User: How can an antibody grip a mostly helical surface where greasy side chains lie among charged ones? The target is a YozE SAM-like domain-containing protein from Candidatus Collierbacteria.

Target sequence: MSDLDYLNFSTDLKRIALWLADGNEPLADKFIEINKRKFENDNRVVGKKKVGEWLRRVSEYKARGWKSAEDALTLSVLLKNRFTL

Starting Fv: VH: EVQLVESGGGVVQPGRSLRLSCAASEFTLSKYSMHWVRQAPGKGLEWVALIGGRVNLKYYADSVKGRFTISRDNSKNTLYLQMNSLRAEDTAVYYCARLARSGYYYYNSKEVWGQGTTVTVSS VL: EIVMTQSPAFMSATPGDKVNISCKASQDVLSFVNWYQQKPGEAAIFIIQEASNLQPGISPRFSGSGYGTDFTLTINNIESEDAAYYFCLQVSIPPYTFGGGTKVEIK

Folding the sequences together gives this model.
Amino acid sequence: MSDLDYLNFSTDLKRIALWLADGNEPLADKFIEINKRKFENDNRVVGKKKVGEWLRRVSEYKARGWKSAEDALTLSVLLKNRFTL
Amino acid sequence: EVQLVESGGGVVQPGRSLRLSCAASEFTLSKYSMHWVRQAPGKGLEWVALIGGRVNLKYYADSVKGRFTISRDNSKNTLYLQMNSLRAEDTAVYYCARLARSGYYYYNSKEVWGQGTTVTVSS
Amino acid sequence: EIVMTQSPAFMSATPGDKVNISCKASQDVLSFVNWYQQKPGEAAIFIIQEASNLQPGISPRFSGSGYGTDFTLTINNIESEDAAYYFCLQVSIPPYTFGGGTKVEIK
Repeated sequence: MSDLDYLNFSTDLKRIALWLADGNEPLADKFIEINKRKFENDNRVVGKKKVGEWLRRVSEYKARGWKSAEDALTLSVLLKNRFTL
Repeated sequence: EVQLVESGGGVVQPGRSLRLSCAASEFTLSKYSMHWVRQAPGKGLEWVALIGGRVNLKYYADSVKGRFTISRDNSKNTLYLQMNSLRAEDTAVYYCARLARSGYYYYNSKEVWGQGTTVTVSS
Repeated sequence: EIVMTQSPAFMSATPGDKVNISCKASQDVLSFVNWYQQKPGEAAIFIIQEASNLQPGISPRFSGSGYGTDFTLTINNIESEDAAYYFCLQVSIPPYTFGGGTKVEIK
């Protein structure tokens, strides 16, 4: 995965966080699934967790509620800070 | 009908504070992202702030960050904008809005704006 | 903040013309650009959602296109009642941002 791939993911996570907060599950799901294809098995660690583990936590929003939106925003910031050019 | 009604505008001196209110009727405010938009006299539209459907998800335009606070009271179905350290450039009509929901169109994406409340910041 | 740059800032058109208004984003906003019309002294009217989706009650003379960073509002067969300011708004990445506006006059 390139730095640009992680930065694009960071941007999508910011979108996902607000969509989850709005109850816009169809758009949130669409973009979670797009990013799962790239990152669900990603073993790179940011913020003490694997990127794939962060994404799994975000995808569990039906069980985790607002905590998934918070995790999406946290991962977004961590990725942006790590990979900013 | 779905409505948003702003109030709390007025004339204030620079450095003072003002709180705007936006009462929502015929829909539950907490189920939507809510926004403030302003327009200075003779100028374009400027997006000011949003509050998501959940606590702690707020965003602000750079021009107001640190001075303005968006909030809501769900028991009153009312949105607020607390404006501190007001400057002359904050003079505008302030609108509250429920913007169209992304990915939803036509009947499922109805955008609602209030009529606006005027804030004038002058010496 | 994402900068939305509108051009031209001002144009004059003759009835019957086809008019294009450009809105360019400083970052990729996907399709999440909305368009508004505001006549002098009036409230803004929502005309296009998400680059190309015409709102109910808006004349089919209006259309929109674009994806990514480059967006266009098109007014076909422009009429005198179309004289207004036109604004784009990106709703992709908060904080949201309006373009600076385009004033359209009709001769």

Expert: It has to cover nonpolar residues such as L18 and W19 while accommodating the charges of R15 and D22. All structures and outcomes here are computed predictions of the interface, not measurements. Binder residues carry VH or VL, numbered sequentially along each chain; the rest belong to the target. The template is the best design so far.

User: What do VH S33Q and VL L30D do?

Expert: VH S33 hydrogen-bonds to D22 through side chain and backbone, while VL L30 rests against R15 and F31. The candidate ranks worse. The glutamine reaches L18 but keeps only the backbone bond, and the aspartate barely meets the target. Either loss could matter.

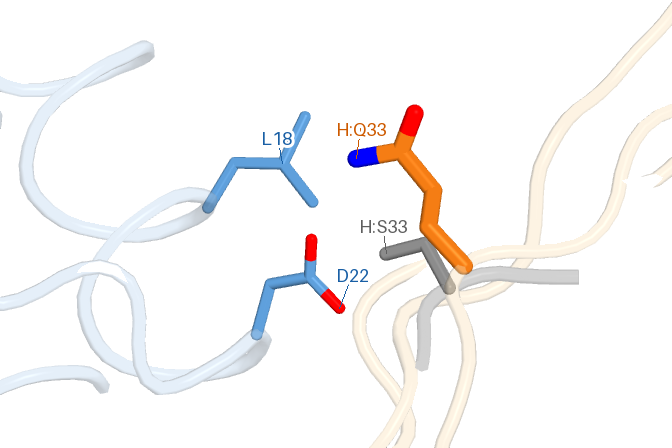
VH S33Q beside target L18 and D22, with the old side chain gray, the new orange and the target blue. Here and below, any dashes link polar atoms that lie close in one sampled model; the text counts only contacts that most of the models share.

User: And VH R54K with VL Y96E?

Expert: VH R54 lies against A21 and W66, and VL Y96 against L18. The predicted effect is strongly negative. The lysine bonds backbone to backbone with A21 but leaves W66, and two VH CDR3 hydrogen bonds vanish. Glutamate scarcely touches L18 and is probably poor cover for a leucine.

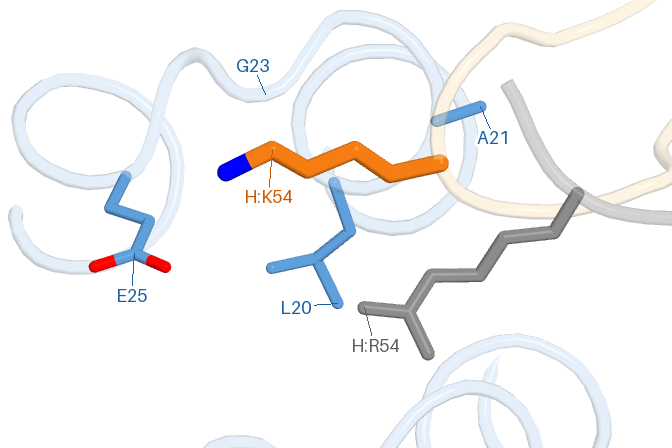
VH R54K with L20, A21, G23 and E25, the old binder overlaid on the new pose.

User: What about VH S33H and VH R101Y?

Expert: Both original residues hydrogen-bond to D22, the arginine to its backbone. This pair scores far below the template. Histidine bonds to the L18 backbone instead, and tyrosine only grazes D22, so the loss of that aspartate's partners is a likely cause.

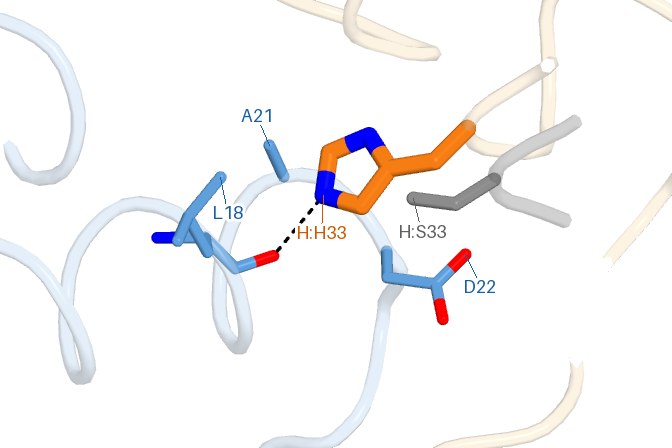
VH S33H near L18, A21 and D22.

User: Suppose the replacements are VH K31D and VL V29D.

Expert: The lysine barely reaches D22, and the valine barely reaches R15. The candidate is expected to reduce affinity sharply. The binder adopts a different pose, with the aspartates just brushing W66 and K30. Such faint contacts do not explain the change.

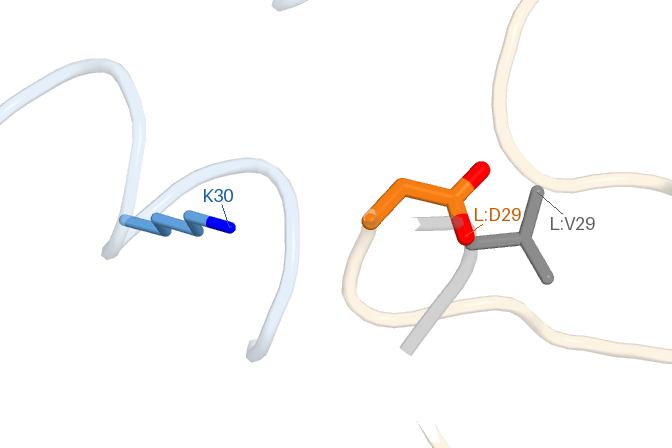
VL V29D and K30, the old binder overlaid on the new pose.

User: How do VH L57S, VH Y104W and VL L30V fare?

Expert: VH L57 covers L18, VH Y104 skims N24 and P26, and VL L30 meets R15 and F31. The trio ranks much worse. No reliable pose emerges, so any blame on shrinking the two leucines is conjecture.

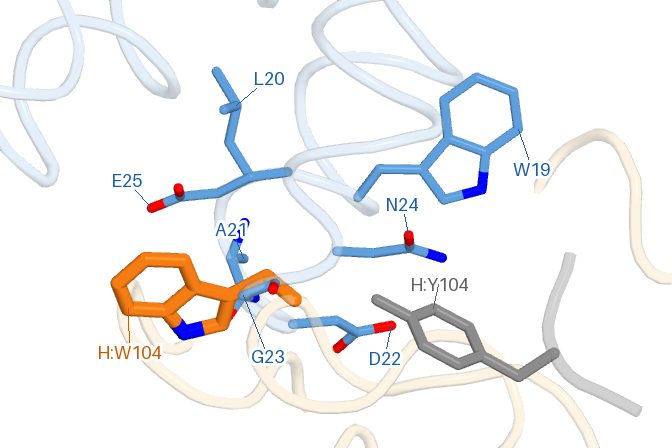
VH Y104W with target W19 through E25, the variant overlaid on the earlier pose.

User: What happens with VH S33L, VH S102F and VL V29P?

Expert: VH S33 bonds to D22, the VH S102 backbone bonds to N24, and VL V29 hardly touches R15. The candidate scores about level with the template, which stays. Both backbone bonds survive, and leucine lies against L18, A21 and D22. That packing may offset the lost serine bond and two VL contacts lost at R15.

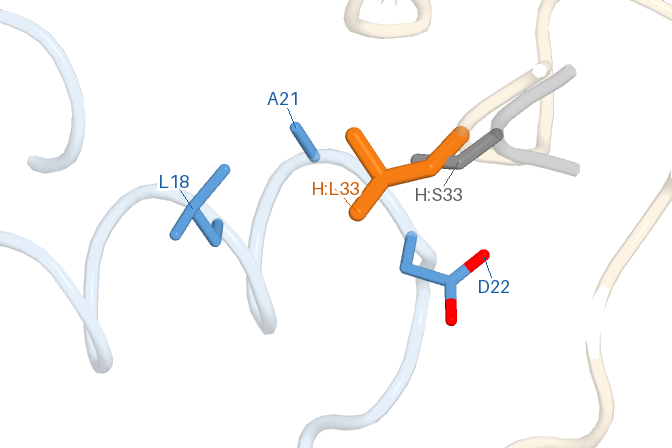
VH S33L alongside L18, A21 and D22.

User: And VH S33Y with VH Y104D?

Expert: The serine bonds to D22, while the original tyrosine only skirts N24 and P26. The predicted effect is large and negative. The pose shifts, and although the aspartate's backbone bonds to E25, both VH 33 and VH R101 lose their bonds to D22. The ring may be too bulky there.

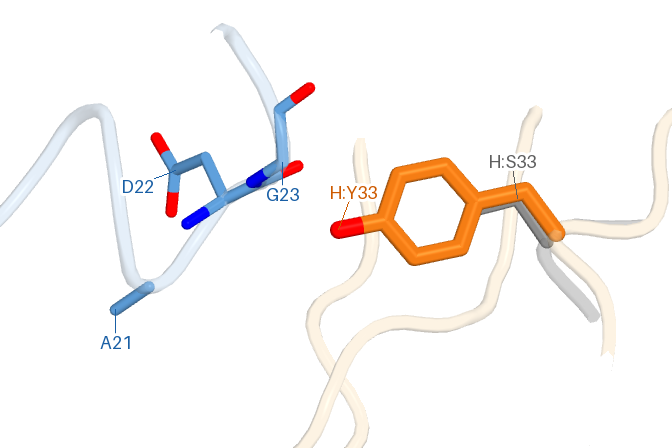
VH S33Y with A21, D22 and G23, the old binder overlaid on the new pose.

User: Take VH R54I, VH R101Y and VL L30M.

Expert: These positions contact A21 and W66, the D22 backbone, and R15 and F31, respectively. The combination falls far below the template in score. Its placement is too uncertain to read contacts, though removing two arginines near an acidic residue is a plausible liability.

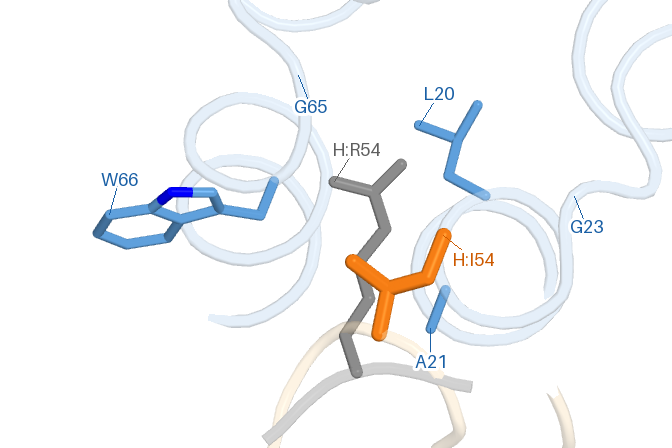
VH R54I with L20, A21, G23, G65 and W66.

User: What of VH S102K plus VL L30V?

Expert: The serine's backbone bonds to N24, and the leucine sits against R15 and F31. The pair is expected to reduce affinity. In a shifted pose, lysine barely meets G23 and valine moves to L27. Bonds to N24, D22 and R15 disappear, probably outweighing new packing elsewhere.

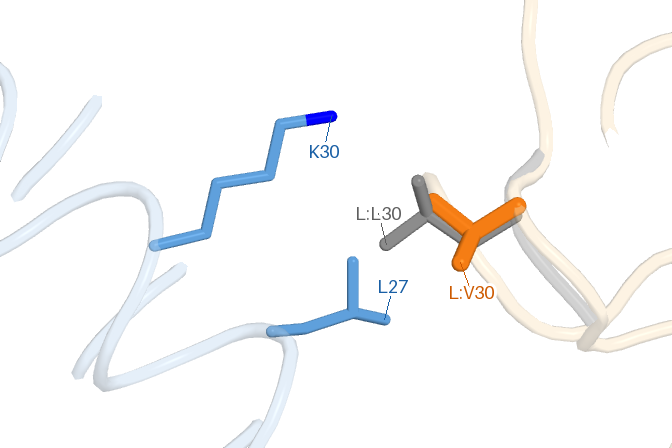
VL L30V with L27 and K30, the old binder overlaid on the new pose.

User: How about VH G52F, VH V55F and VH Y105K?

Expert: The glycine barely touches D22, and the other two make no consistent contact. The predicted effect is positive, and this becomes the template. VH F52 covers L18, A21 and D22; VH F55 lies against L20, A21, W66 and A69; VH K105 reaches P26. The rings probably bury nonpolar surface, though no replacement is isolated.

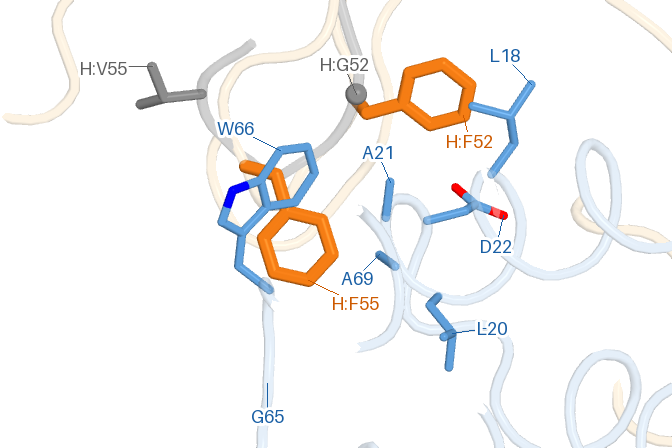
VH V55F and VH G52F among L18, L20, A21, D22, G65, W66 and A69.

User: What do VH R54K, VH R101G and VL L30V do?

Expert: VH R54 now bonds to the L20 and A21 backbones and forms a salt bridge with E25. VH R101 forms one with D22, and VL L30 still meets R15 and F31. The candidate ranks far worse. Lysine only brushes A21, glycine has no stable contact, and valine keeps just F31. Losing both salt bridges is a likely cost.

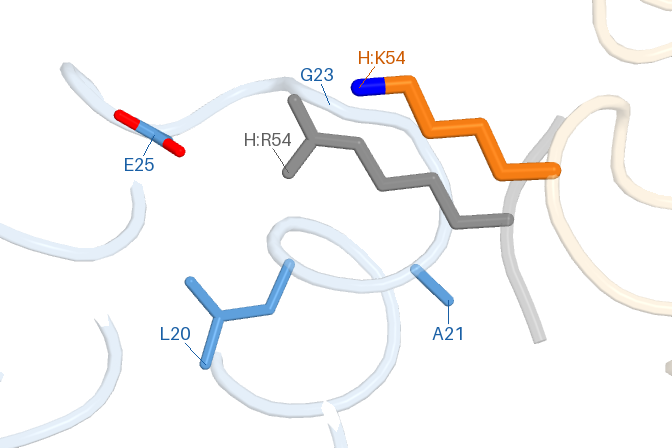
VH R54K near L20, A21, G23 and E25.

User: And VL S92D with VL I93L?

Expert: The serine hydrogen-bonds to R15, and the isoleucine contacts T11, K14 and R15. This pair is expected to enhance affinity and is carried forward in the template. Aspartate forms a salt bridge with R15, while leucine keeps K14 and R15. Charge pairing is the likelier reason, but the two are not tested apart.

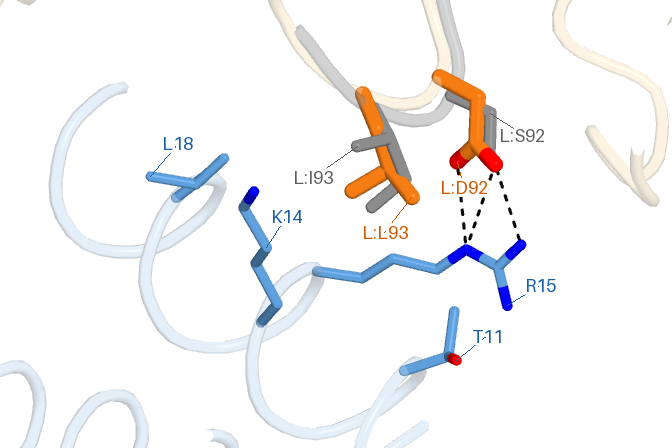
VL I93L and VL S92D with T11, K14, R15 and L18.

User: What follows from VH S33M and VH Y59N?

Expert: The serine bonds to D22, and the tyrosine rests on L18. The candidate scores below the template. Both new residues barely reach the target, and the pose shifts, taking VH F52 off L18 and D22. Uncovering that patch probably hurts.

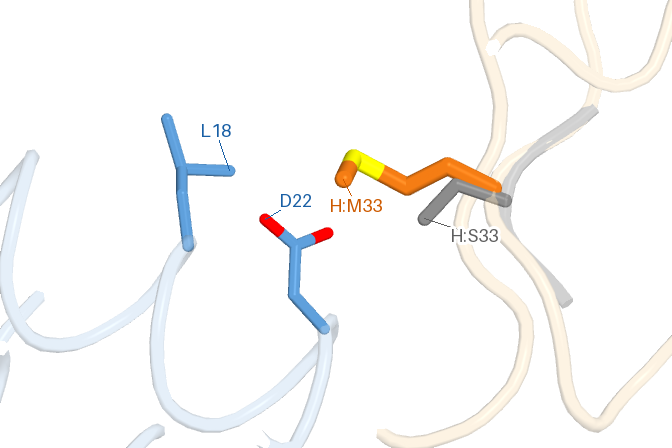
VH S33M with L18 and D22, the old binder overlaid on the new pose.

User: Consider VH G53P with VL F32T.

Expert: The glycine grazes A21, while the phenylalanine lies against W19 and L27. The predicted effect is roughly neutral, so the template stands. Threonine makes no lasting contact, but proline settles against A21 and D22, and VL L30 picks up W19. Gains and losses may cancel.

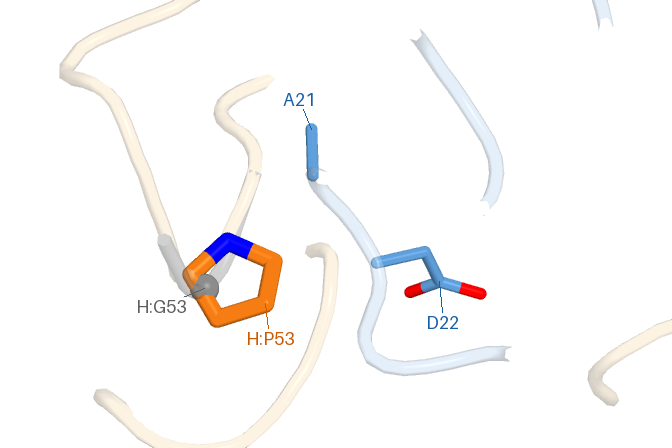
VH G53P next to A21 and D22.

User: What about VH F52H and VL D28E?

Expert: VH F52 covers L18, A21 and D22, and the VL D28 backbone bonds to R15. This one ranks worse. Glutamate keeps that bond. Histidine gains a bond to D22 but leaves L18, and VH S33 loses its own D22 bond, suggesting that a nonpolar ring suits VH 52 better.

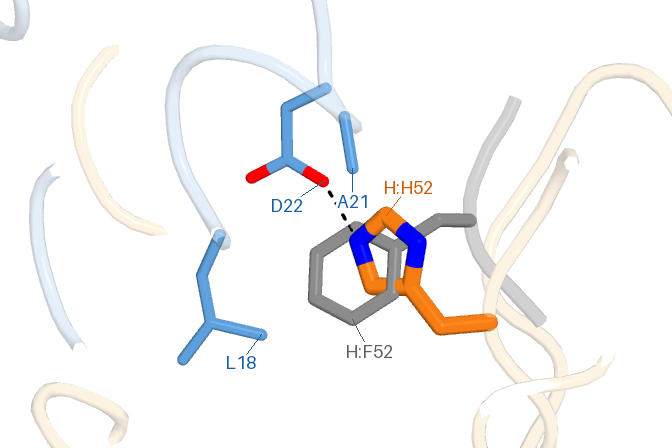
VH F52H beside L18, A21 and D22.

User: And VH F52R, VH Y107I and VL D92R?

Expert: VH F52 spans L18, A21 and D22; VH Y107 bonds to N24 and touches P26; VL D92 pairs with R15. The predicted effect is heavily negative. No trustworthy pose results, but arginine at VL 92 would plausibly repel R15.

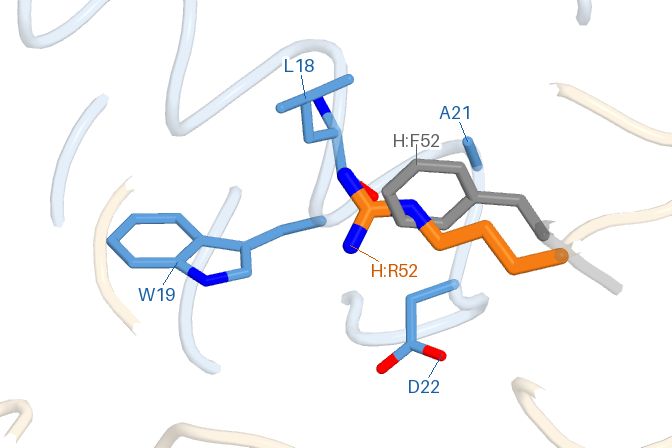
VH F52R with L18, W19, A21 and D22, the variant overlaid on the earlier pose.

User: Which design comes out best, and what does this target want?

Expert: The best carries VH G52F, VH V55F, VH Y105K, VL S92D and VL I93L. It ranks far better than the start, with a confidently predicted interface.

Final Fv: VH: EVQLVESGGGVVQPGRSLRLSCAASEFTLSKYSMHWVRQAPGKGLEWVALIFGRFNLKYYADSVKGRFTISRDNSKNTLYLQMNSLRAEDTAVYYCARLARSGYKYYNSKEVWGQGTTVTVSS VL: EIVMTQSPAFMSATPGDKVNISCKASQDVLSFVNWYQQKPGEAAIFIIQEASNLQPGISPRFSGSGYGTDFTLTINNIESEDAAYYFCLQVDLPPYTFGGGTKVEIK

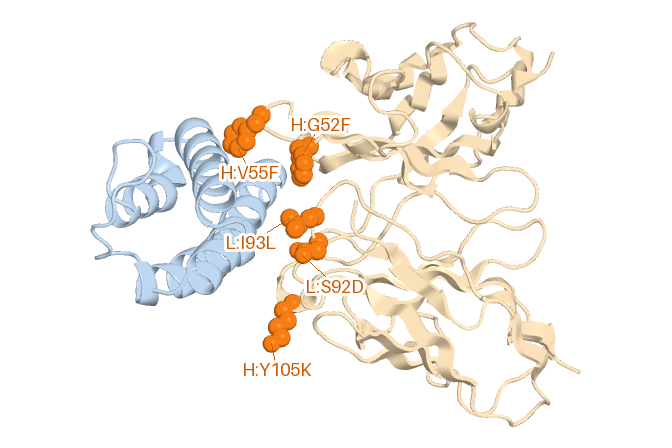
The final complex, target pale blue and binder pale orange, with side chains that differ from the start as orange spheres.

The predictions favor nonpolar rings at VH 52 and VH 55, covering L18, A21 and W66, with VH Y59 also on L18. Around them they favor matched polar partners: aspartate at VL 92 for R15, arginine at VH 101 and serine at VH 33 for D22, and the VH 102 backbone and VH Y107 for N24. Arginine at VH 54 and leucine at VL 30 are worth keeping, since every candidate replacing either ranks worse.

They disfavor rings at VH 33, although leucine is tolerated there in one combination, as well as polar side chains at the positions covering L18 and positive charge facing R15. Every candidate combines replacements, so these preferences for single positions remain inferences.